Our starting design is an 80-residue minibinder that lays two helices against a largely helical surface of its target, an ENTH domain-containing protein. None of the binders here has been made or tested, so every structure and binding effect is a prediction.

Target sequence: MRGDWGGAGARPISPPLTSLLQTVSINKAINAQEVAVKEKHARTCILGTHHEKGAQTFWSVVNRLPLSGNAVLCWKFCHVFHKLLRDGHSNVLKDSVRYKNELSDMSRMWFSA

Starting binder: QSEKEILLLLEEKLLDILFYHYLRMPKKGRASEEALKVYFEIKKDRKLRAYLLGEGEGEEEEEEDEEEIEIFERLKKEKQ

Co-folded model of the target and the binder:
């Protein structure tokens, strides 16, 4: 019954403004529109990793995206993730290494198709 | 595993995804062009990092880039 916003443990800002902004910006940066990733949204994704000191929100959103079924989502994910690796918090690496096999599966899917 | 090794591993995975994404697009349109731009942006960043660390120099890396460009151009002709 509980959404991301209405649960117990609500804070004075519910959830912290940066967590909401991170989620919104990730979805806006990685969308199905055939246009380049908007820099405003990519920058907010980068800043979000510094605020949370990691990439947990990024992966939470990405794990729900149908990357294997949509080429536009796939390259935008690669673009945004690369920007996080380059400019994000150093813990982005630590939070992301657990997904290395999923990344390999993505490349193999394209290779085999 | 050092942070550098993890970064190189993850970047390599992204390069593979972007490369095969480009190969498998039946038509070369906006999505495939954007994927290729990101591919070479990552390659550029890897070269700059290696240069600043004094590791990747000279003829070997330049030769690899020329090979990749030839591969992409051959594949582009084959898809026409």
């Amino acid at each position: 019954m509980r959404g991301d916003w209405g649960g117990a443990g609500a804070r004075p800002i519910s959830p912290p403004l940066t967590s909401l902004l991170q989620t919104v910006s990730i979805n806006k940066a990685i969308n199905a529109q055939e246009v380049a990733v908007k820099e405003k949204h990519a920058r907010t994704c980068i800043l979000g990793t510094h605020h949370e000191k990691g990439a947990q929100t990024f992966w939470s959103v990405v794990n729900r995206l149908p990357l294997s079924g949509n080429a536009v989502l796939c390259w935008k994910f690669c673009h945004v993730f690369h920007k996080l690796l380059r400019d994000g918090h150093s813990n982005v690496l630590k939070d992301s290494v657990r997904y290395k096999n999923e990344l390999s599966d993505m490349s193999r899917m394209w290779f085999s198709a | 595993q050092s942070e550098k090794e993890i970064l190189l591993l993850l970047e390599e995975k992204l390069l593979d995804i972007l490369f095969y994404h480009y190969l498998r697009m039946p038509k070369k349109g906006r999505a495939s062009e954007e994927a290729l731009k990101v591919y070479f942006e990552i390659k550029k960043d890897r070269k700059l990092r290696a240069y600043l660390l004094g590791e990747g120099e000279g003829e070997e890396e330049e030769e690899e880039d020329e090979e990749e460009i030839e591969i992409f151009e051959r594949l582009k002709k084959e898809k026409q």

The binder's first helix supplies most of the nonpolar contact, running from Ile6 and Leu7 beside target Leu93, through Leu14, Ile17 and Leu18 around target Cys78, to Tyr20, His21 and Arg24 at target Trp110. The second helix lies along the target's Trp75, His79, His82 and Arg86. Each mutant below swaps binder residues in the parent sequence, meaning the best design so far, and is compared with that parent.

Does His21Leu cost us anything in predicted binding to the target?

Result: No, it gains binding. Near the end of the first helix, histidine touches the target's Ala71 and Trp110. Leucine keeps those neighbors and adds target Cys74 and Trp75, probably because a branched, nonpolar side chain fits this greasy patch better than a polar ring. Leu21 joins the parent sequence.

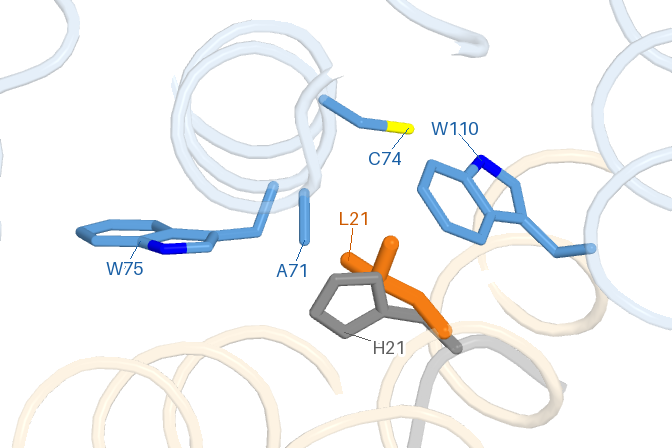
His21Leu with target Ala71, Cys74, Trp75 and Trp110, showing the old side chain in gray, the new one in orange and target residues in blue. Each close-up shows one of several predicted models, with close polar atoms joined by dashes; the discussion ignores those that don't recur across predictions.

Is computed binding lower or higher after Ile6Trp and Leu7Ile?

Result: Higher. Early in the first helix, tryptophan retains contact with target Leu93 and Val97 and extends to target Lys100, whose long side chain can lie against a ring. Position 7 stays on target Leu93 but leaves target Leu85, while binder Glu11 gains a hydrogen bond to target His82. We cannot divide the credit here, and both swaps carry forward.

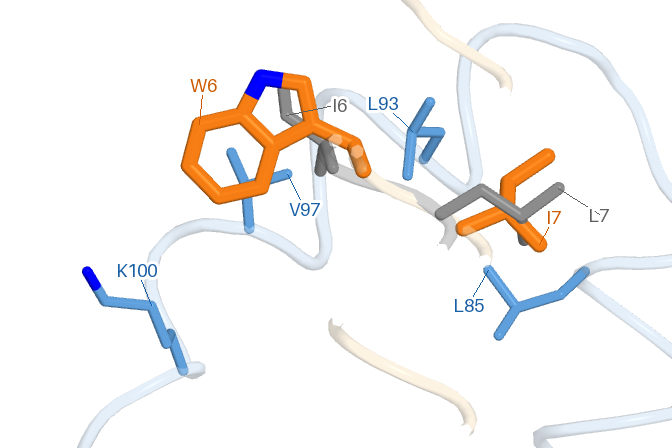
Ile6Trp and Leu7Ile with target Leu85, Leu93, Val97 and Lys100.

Relative to the parent sequence, is the mutant with Lys13Ile and Val38Thr predicted to be a tighter or a looser binder?

Result: Neither; modelled affinity is about the same. Ile13 stays against target Lys100 and Leu103 but cannot make lysine's hydrogen bond to target Ser104. On the second helix, Thr38 adds hydrogen bonds to target Trp75 and His79, which valine only touches. Neither swap is kept.

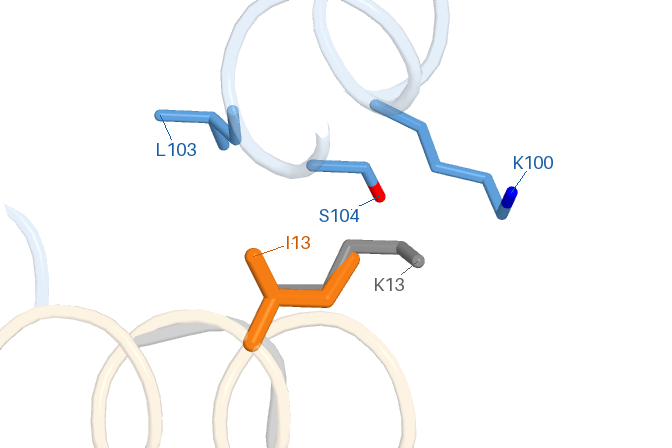
Lys13Ile beside target Lys100, Leu103 and Ser104.

Would Ala31Leu with Glu34Leu help or hurt the modelled interaction?

Result: Hurt. Both sit on the second helix. Ala31 touches the target's own Glu34, and leucine reaches further, to target Val72. Binder position 34 trades target Ala36 for Val35 and gains a backbone hydrogen bond to its existing neighbor, target Trp75. Elsewhere, binder Met25 leaves that tryptophan and binder Arg24 loses its hydrogen bond to target Ala113, so the new contacts may come at the expense of better ones.

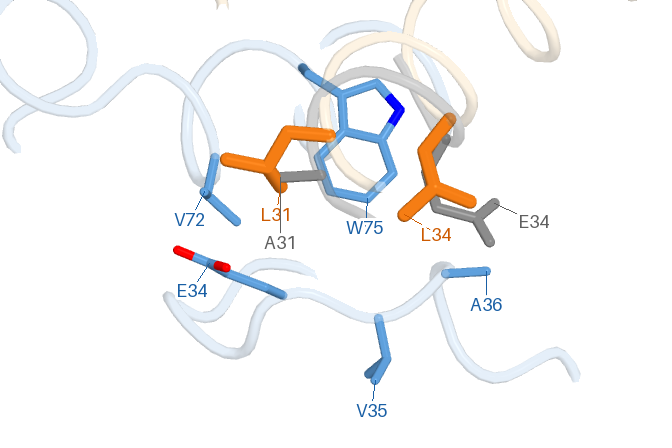
Ala31Leu and Glu34Leu with target Glu34, Val35, Ala36, Val72 and Trp75.

Do Glu3Asp and Ile42Val cost us any predicted binding?

Result: No cost; binding holds. Each swap trims a carbon while preserving the chemistry. Position 3 still meets target Leu93, and position 42 still meets target His82. With no gain, the parent stays as it is.

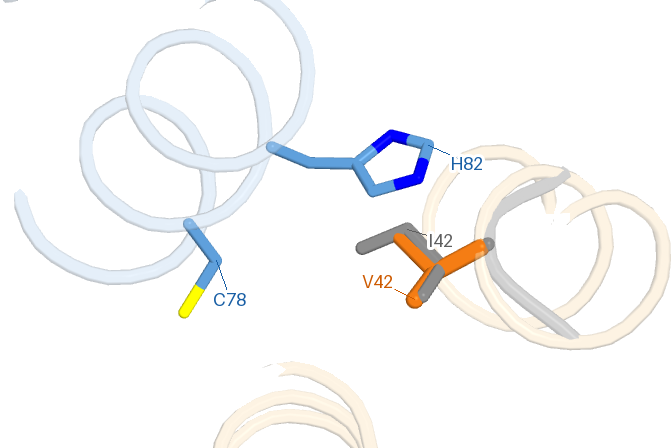
Ile42Val near target Cys78 and His82.

Is expected binding lower or higher after Val38Thr alone?

Result: Neither; essentially the same. Threonine has roughly valine's shape, and it again adds hydrogen bonds to the contacts with target Trp75 and His79. Those bonds may only repay the cost of pulling a hydroxyl out of water. Val38 stays.

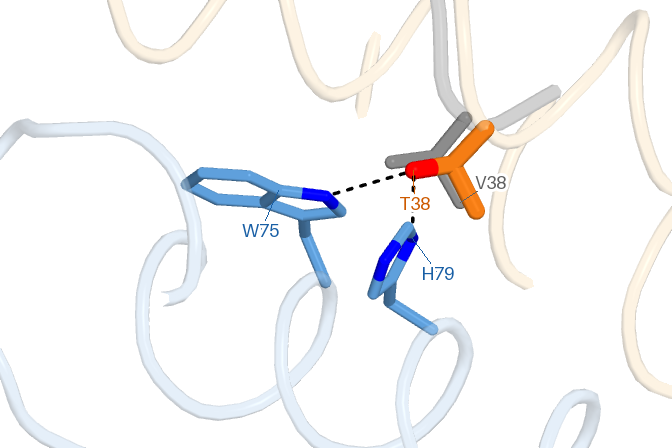
Val38Thr with target Trp75 and His79.

Compared with the parent sequence, does Leu18Gln give a tighter or a looser predicted binder?

Result: Much looser. Leu18, on the first helix, rests against target Trp75 and Cys78. The glutamine mutant cannot be placed reliably on the target, so its contacts are unknown, but a polar amide is plausibly a poor match for this nonpolar spot.

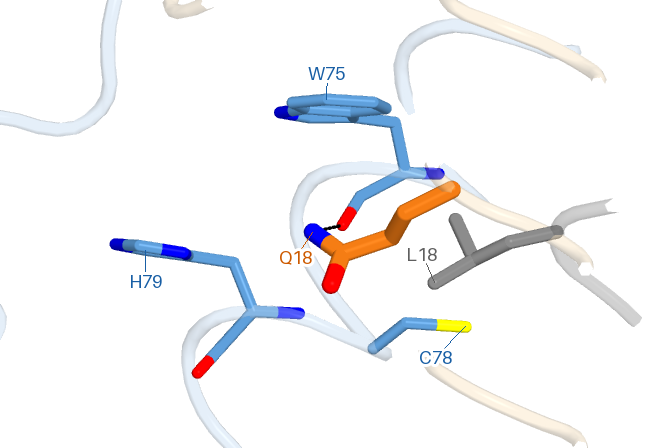
The site of Leu18Gln, with target Trp75, Cys78 and His79.

Would Ala31Glu plus Val38Ile help or hurt computed binding?

Result: Hurt. Glu31 reaches target Val72 but brings a negative charge close to target Glu34, where alanine is neutral. Ile38 keeps valine's partners, target Trp75 and His79, while binder Met25 and Ala35 lose touch with that tryptophan. Charge repulsion or added bulk could be responsible, and the pair does not tell us which.

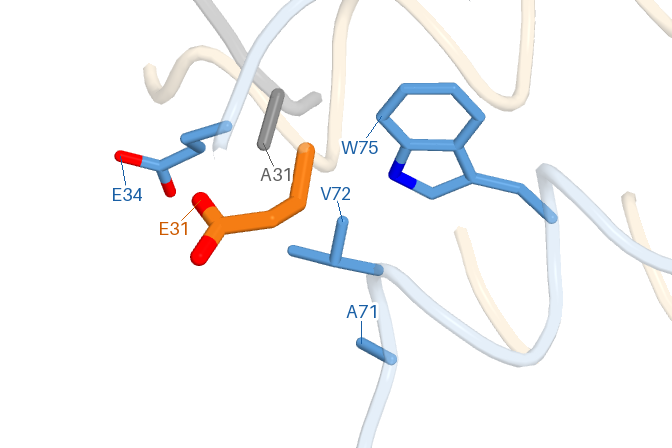
Ala31Glu with target Glu34, Ala71, Val72 and Trp75.

Do Trp6Ile and Leu10Phe cost us anything in modelled binding?

Result: No, binding holds about level. Position 6 gives up target Val97 and Lys100, keeping only Leu93. One helical turn along, Leu10 touches just target Leu85, whereas phenylalanine also reaches the target's Phe81, Leu93, Ser96 and Leu103. The swaps might offset each other, or each might matter little. Neither is adopted.

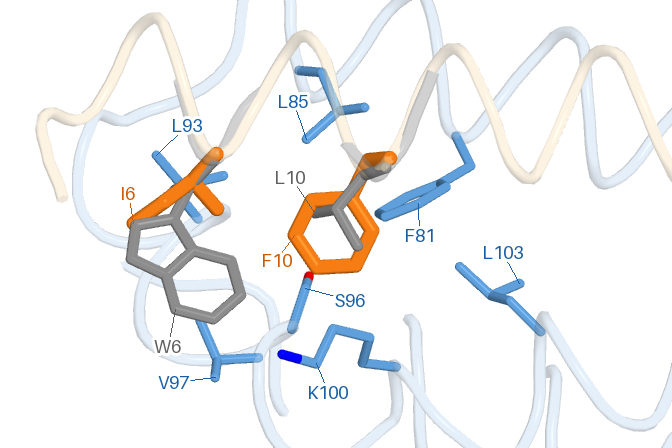
Trp6Ile and Leu10Phe with target Phe81, Leu85, Leu93, Ser96, Val97, Lys100 and Leu103.

Is predicted binding lower or higher after Arg24Ser?

Result: Lower. At the end of the first helix, arginine hydrogen-bonds to the backbone of target Trp110, Phe111 and Ala113. Serine only grazes target Trp110 and Ala113. Although it can form hydrogen bonds, it appears too short to make these.

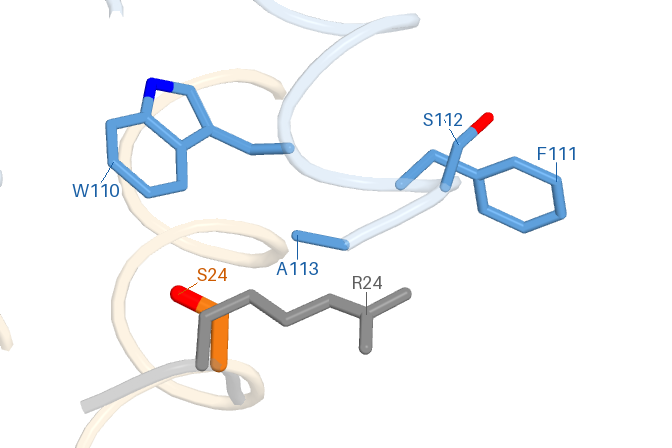
Arg24Ser with target Trp110, Phe111, Ser112 and Ala113.

Relative to the parent sequence, is Leu10Phe alone expected to bind more tightly or more loosely?

Result: Neither; predicted affinity roughly matches the parent's. The ring keeps leucine's contact with target Leu85 and spreads to the target's Phe81, Leu93, Ser96, Val97 and Leu103. There seems to be room for it, though the contacts do not explain the lack of gain. Leu10 stays.

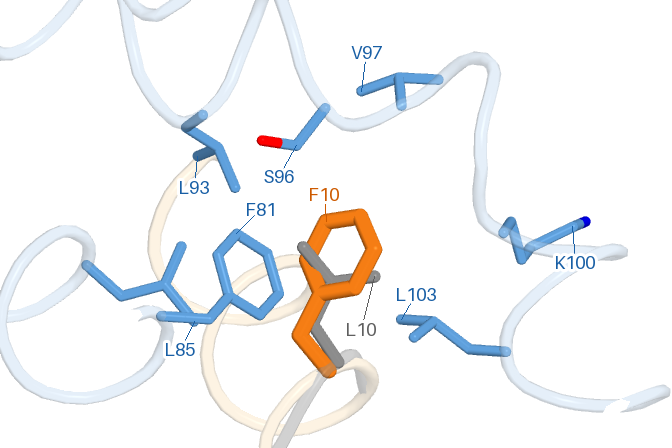
Leu10Phe among target Phe81, Leu85, Leu93, Ser96, Val97, Lys100 and Leu103.

Would Tyr20Met with Arg24Val help or hurt the predicted interaction?

Result: Hurt. Tyr20 lies against target Trp110 and Phe111, while methionine leaves the tryptophan and picks up target Ser107. Val24 touches target Trp110 but makes none of arginine's hydrogen bonds. Their loss is a likely cause, given Arg24Ser, though removing the tyrosine ring may also contribute.

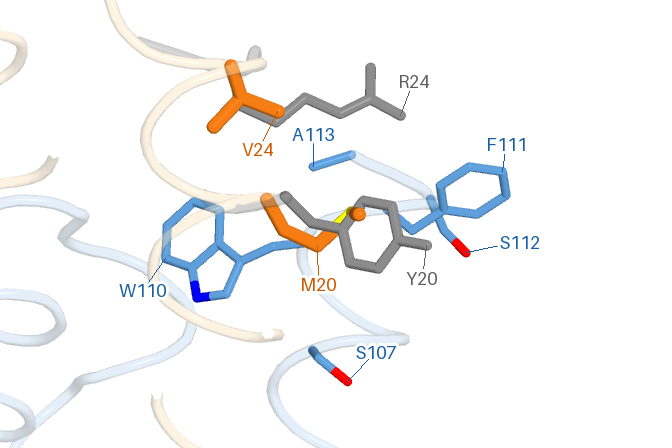
Tyr20Met and Arg24Val with target Ser107, Trp110, Phe111, Ser112 and Ala113.

Does Leu14Ala cost us any computed binding?

Result: No real cost; binding holds. In the middle of the first helix, leucine meets target Cys78, Phe81 and His82, and alanine reaches only the cysteine. Binder Leu10 picks up target Phe81 and Ser96, which may compensate. The parent keeps Leu14.

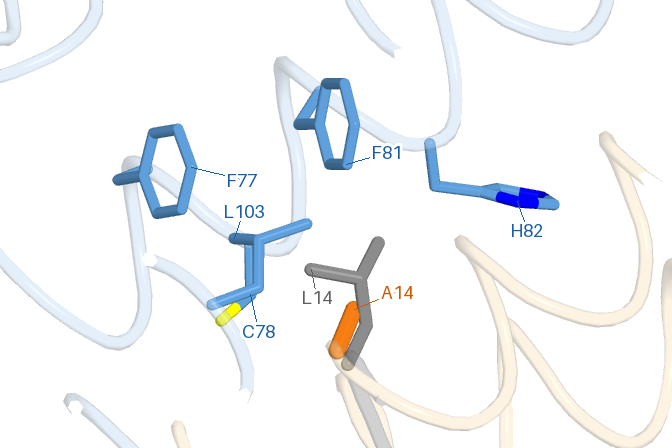
Leu14Ala with target Phe77, Cys78, Phe81, His82 and Leu103.

Is modelled binding lower or higher after Leu14Lys and Glu41Asp?

Result: Far lower. In the parent, Leu14 sits against target Cys78, Phe81 and His82, and binder Glu41 hydrogen-bonds to target His79. No trustworthy arrangement emerges for the mutant. Putting a charge into a largely nonpolar site is a likely problem, but the shorter acid at position 41 could share the blame.

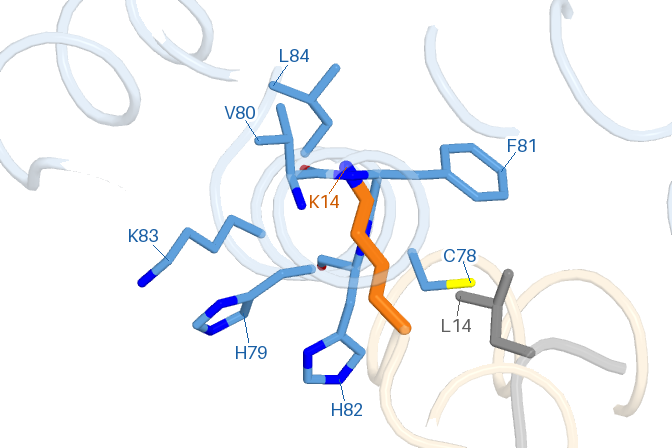
Leu14Lys laid onto the parent's pose, with target residues Cys78 through Leu84.

Against the parent sequence, is the mutant with Ala31Tyr and Glu34Gln a tighter or a looser binder in the prediction?

Result: Much looser. Tyrosine extends beyond alanine's partner, target Glu34, to the target's Val35, Ala36 and Val72. Binder Gln34 keeps target Ala36 and Trp75 and adds a hydrogen bond to the backbone of target Val37. Meanwhile, binder Glu11 loses target His82. Perhaps making room for a large ring beside the target's loop shifts the binder out of a better fit.

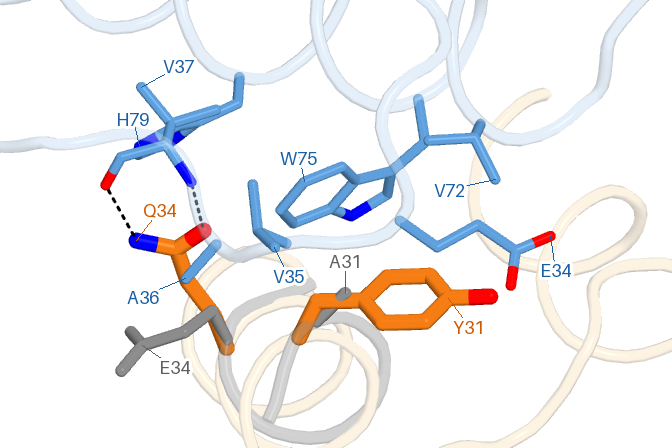
Ala31Tyr and Glu34Gln, with the old binder laid onto the new pose, beside target Glu34 through Val37, Val72, Trp75 and His79.

Would Ala31Ile alone help or hurt expected binding?

Result: Hurt. Isoleucine keeps the contact with target Glu34 and adds target Trp75, while binder Glu41 loses some contact with target His79. This mutant isolates position 31, and along with the paired swaps to leucine, glutamate and tyrosine, it suggests that a small side chain fits best.

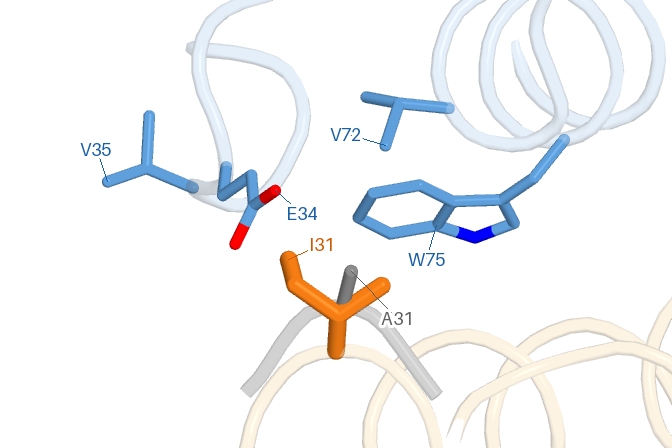
Ala31Ile with target Glu34, Val35, Val72 and Trp75.

Do Ile7Leu and Lys13Thr cost us anything in predicted binding?

Result: Yes, some binding is lost. Leu7 regains target Leu85, and Thr13 stays on target Leu103 but hydrogen-bonds to target Lys100 in place of Ser104. Binder Trp6 loses target Leu93, and binder Glu11 loses target His82. Since the mutant containing Lys13Ile tolerates losing the lysine, the reversal at position 7 is a reasonable suspect, though threonine may carry its own penalty.

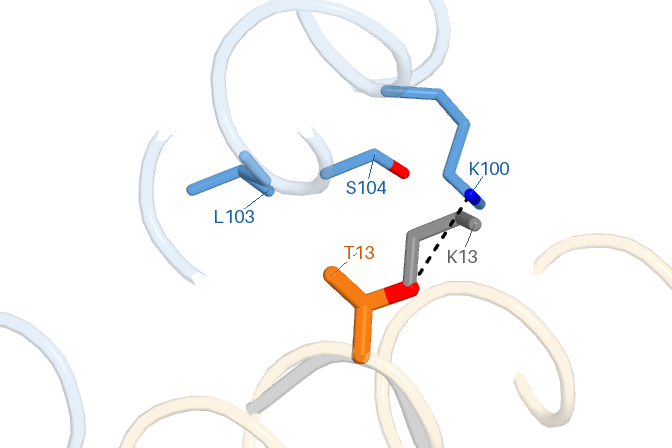
Lys13Thr beside target Lys100, Leu103 and Ser104.

Is computed binding lower or higher after Leu21Phe?

Result: Far lower. Phenylalanine keeps target Ala71, Trp75 and Trp110 but, like the original histidine, misses target Cys74. Binder Arg24 also loses its hydrogen bonds to the backbone of target Trp110 and Phe111. Shape seems to matter as well as greasiness, with neither flat ring settling in as leucine does.

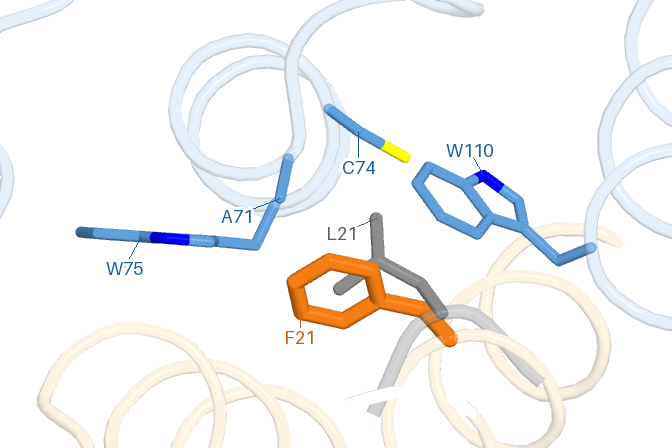
Leu21Phe with target Ala71, Cys74, Trp75 and Trp110.

The best design overall carries Ile6Trp, Leu7Ile and His21Leu. It is predicted to bind far better than the starting design, and its interface is modelled with confidence.

Final binder: QSEKEWILLLEEKLLDILFYLYLRMPKKGRASEEALKVYFEIKKDRKLRAYLLGEGEGEEEEEEDEEEIEIFERLKKEKQ

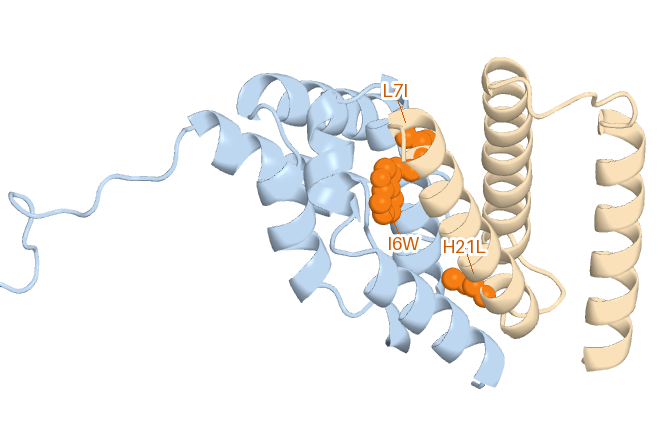
The whole final complex, with the target in pale blue, the binder in pale orange and the side chains that differ from the start as orange spheres.

So what does this target want from a binder? The predictions favor a well-fitted nonpolar face on the first helix, with Leu18 against target Trp75 and Cys78, and Leu21 among the target's Ala71, Cys74, Trp75 and Trp110. They also favor a long hydrogen-bond donor, arginine, at position 24, and a small alanine at 31. Trp6 and Ile7 are favored as a pair near target Leu93, although the tryptophan looks dispensable when position 10 is phenylalanine.

Other binder positions are more forgiving: phenylalanine at 10, alanine at 14, threonine at 38 and paired trims at 3 and 42 leave predicted binding about level. The predictions argue against a polar amide at 18, a ring at 21, a short side chain at 24, bulk at 31 and, less certainly, a charge at 14. Extra contacts or hydrogen bonds alone do not promise better predicted binding on this surface.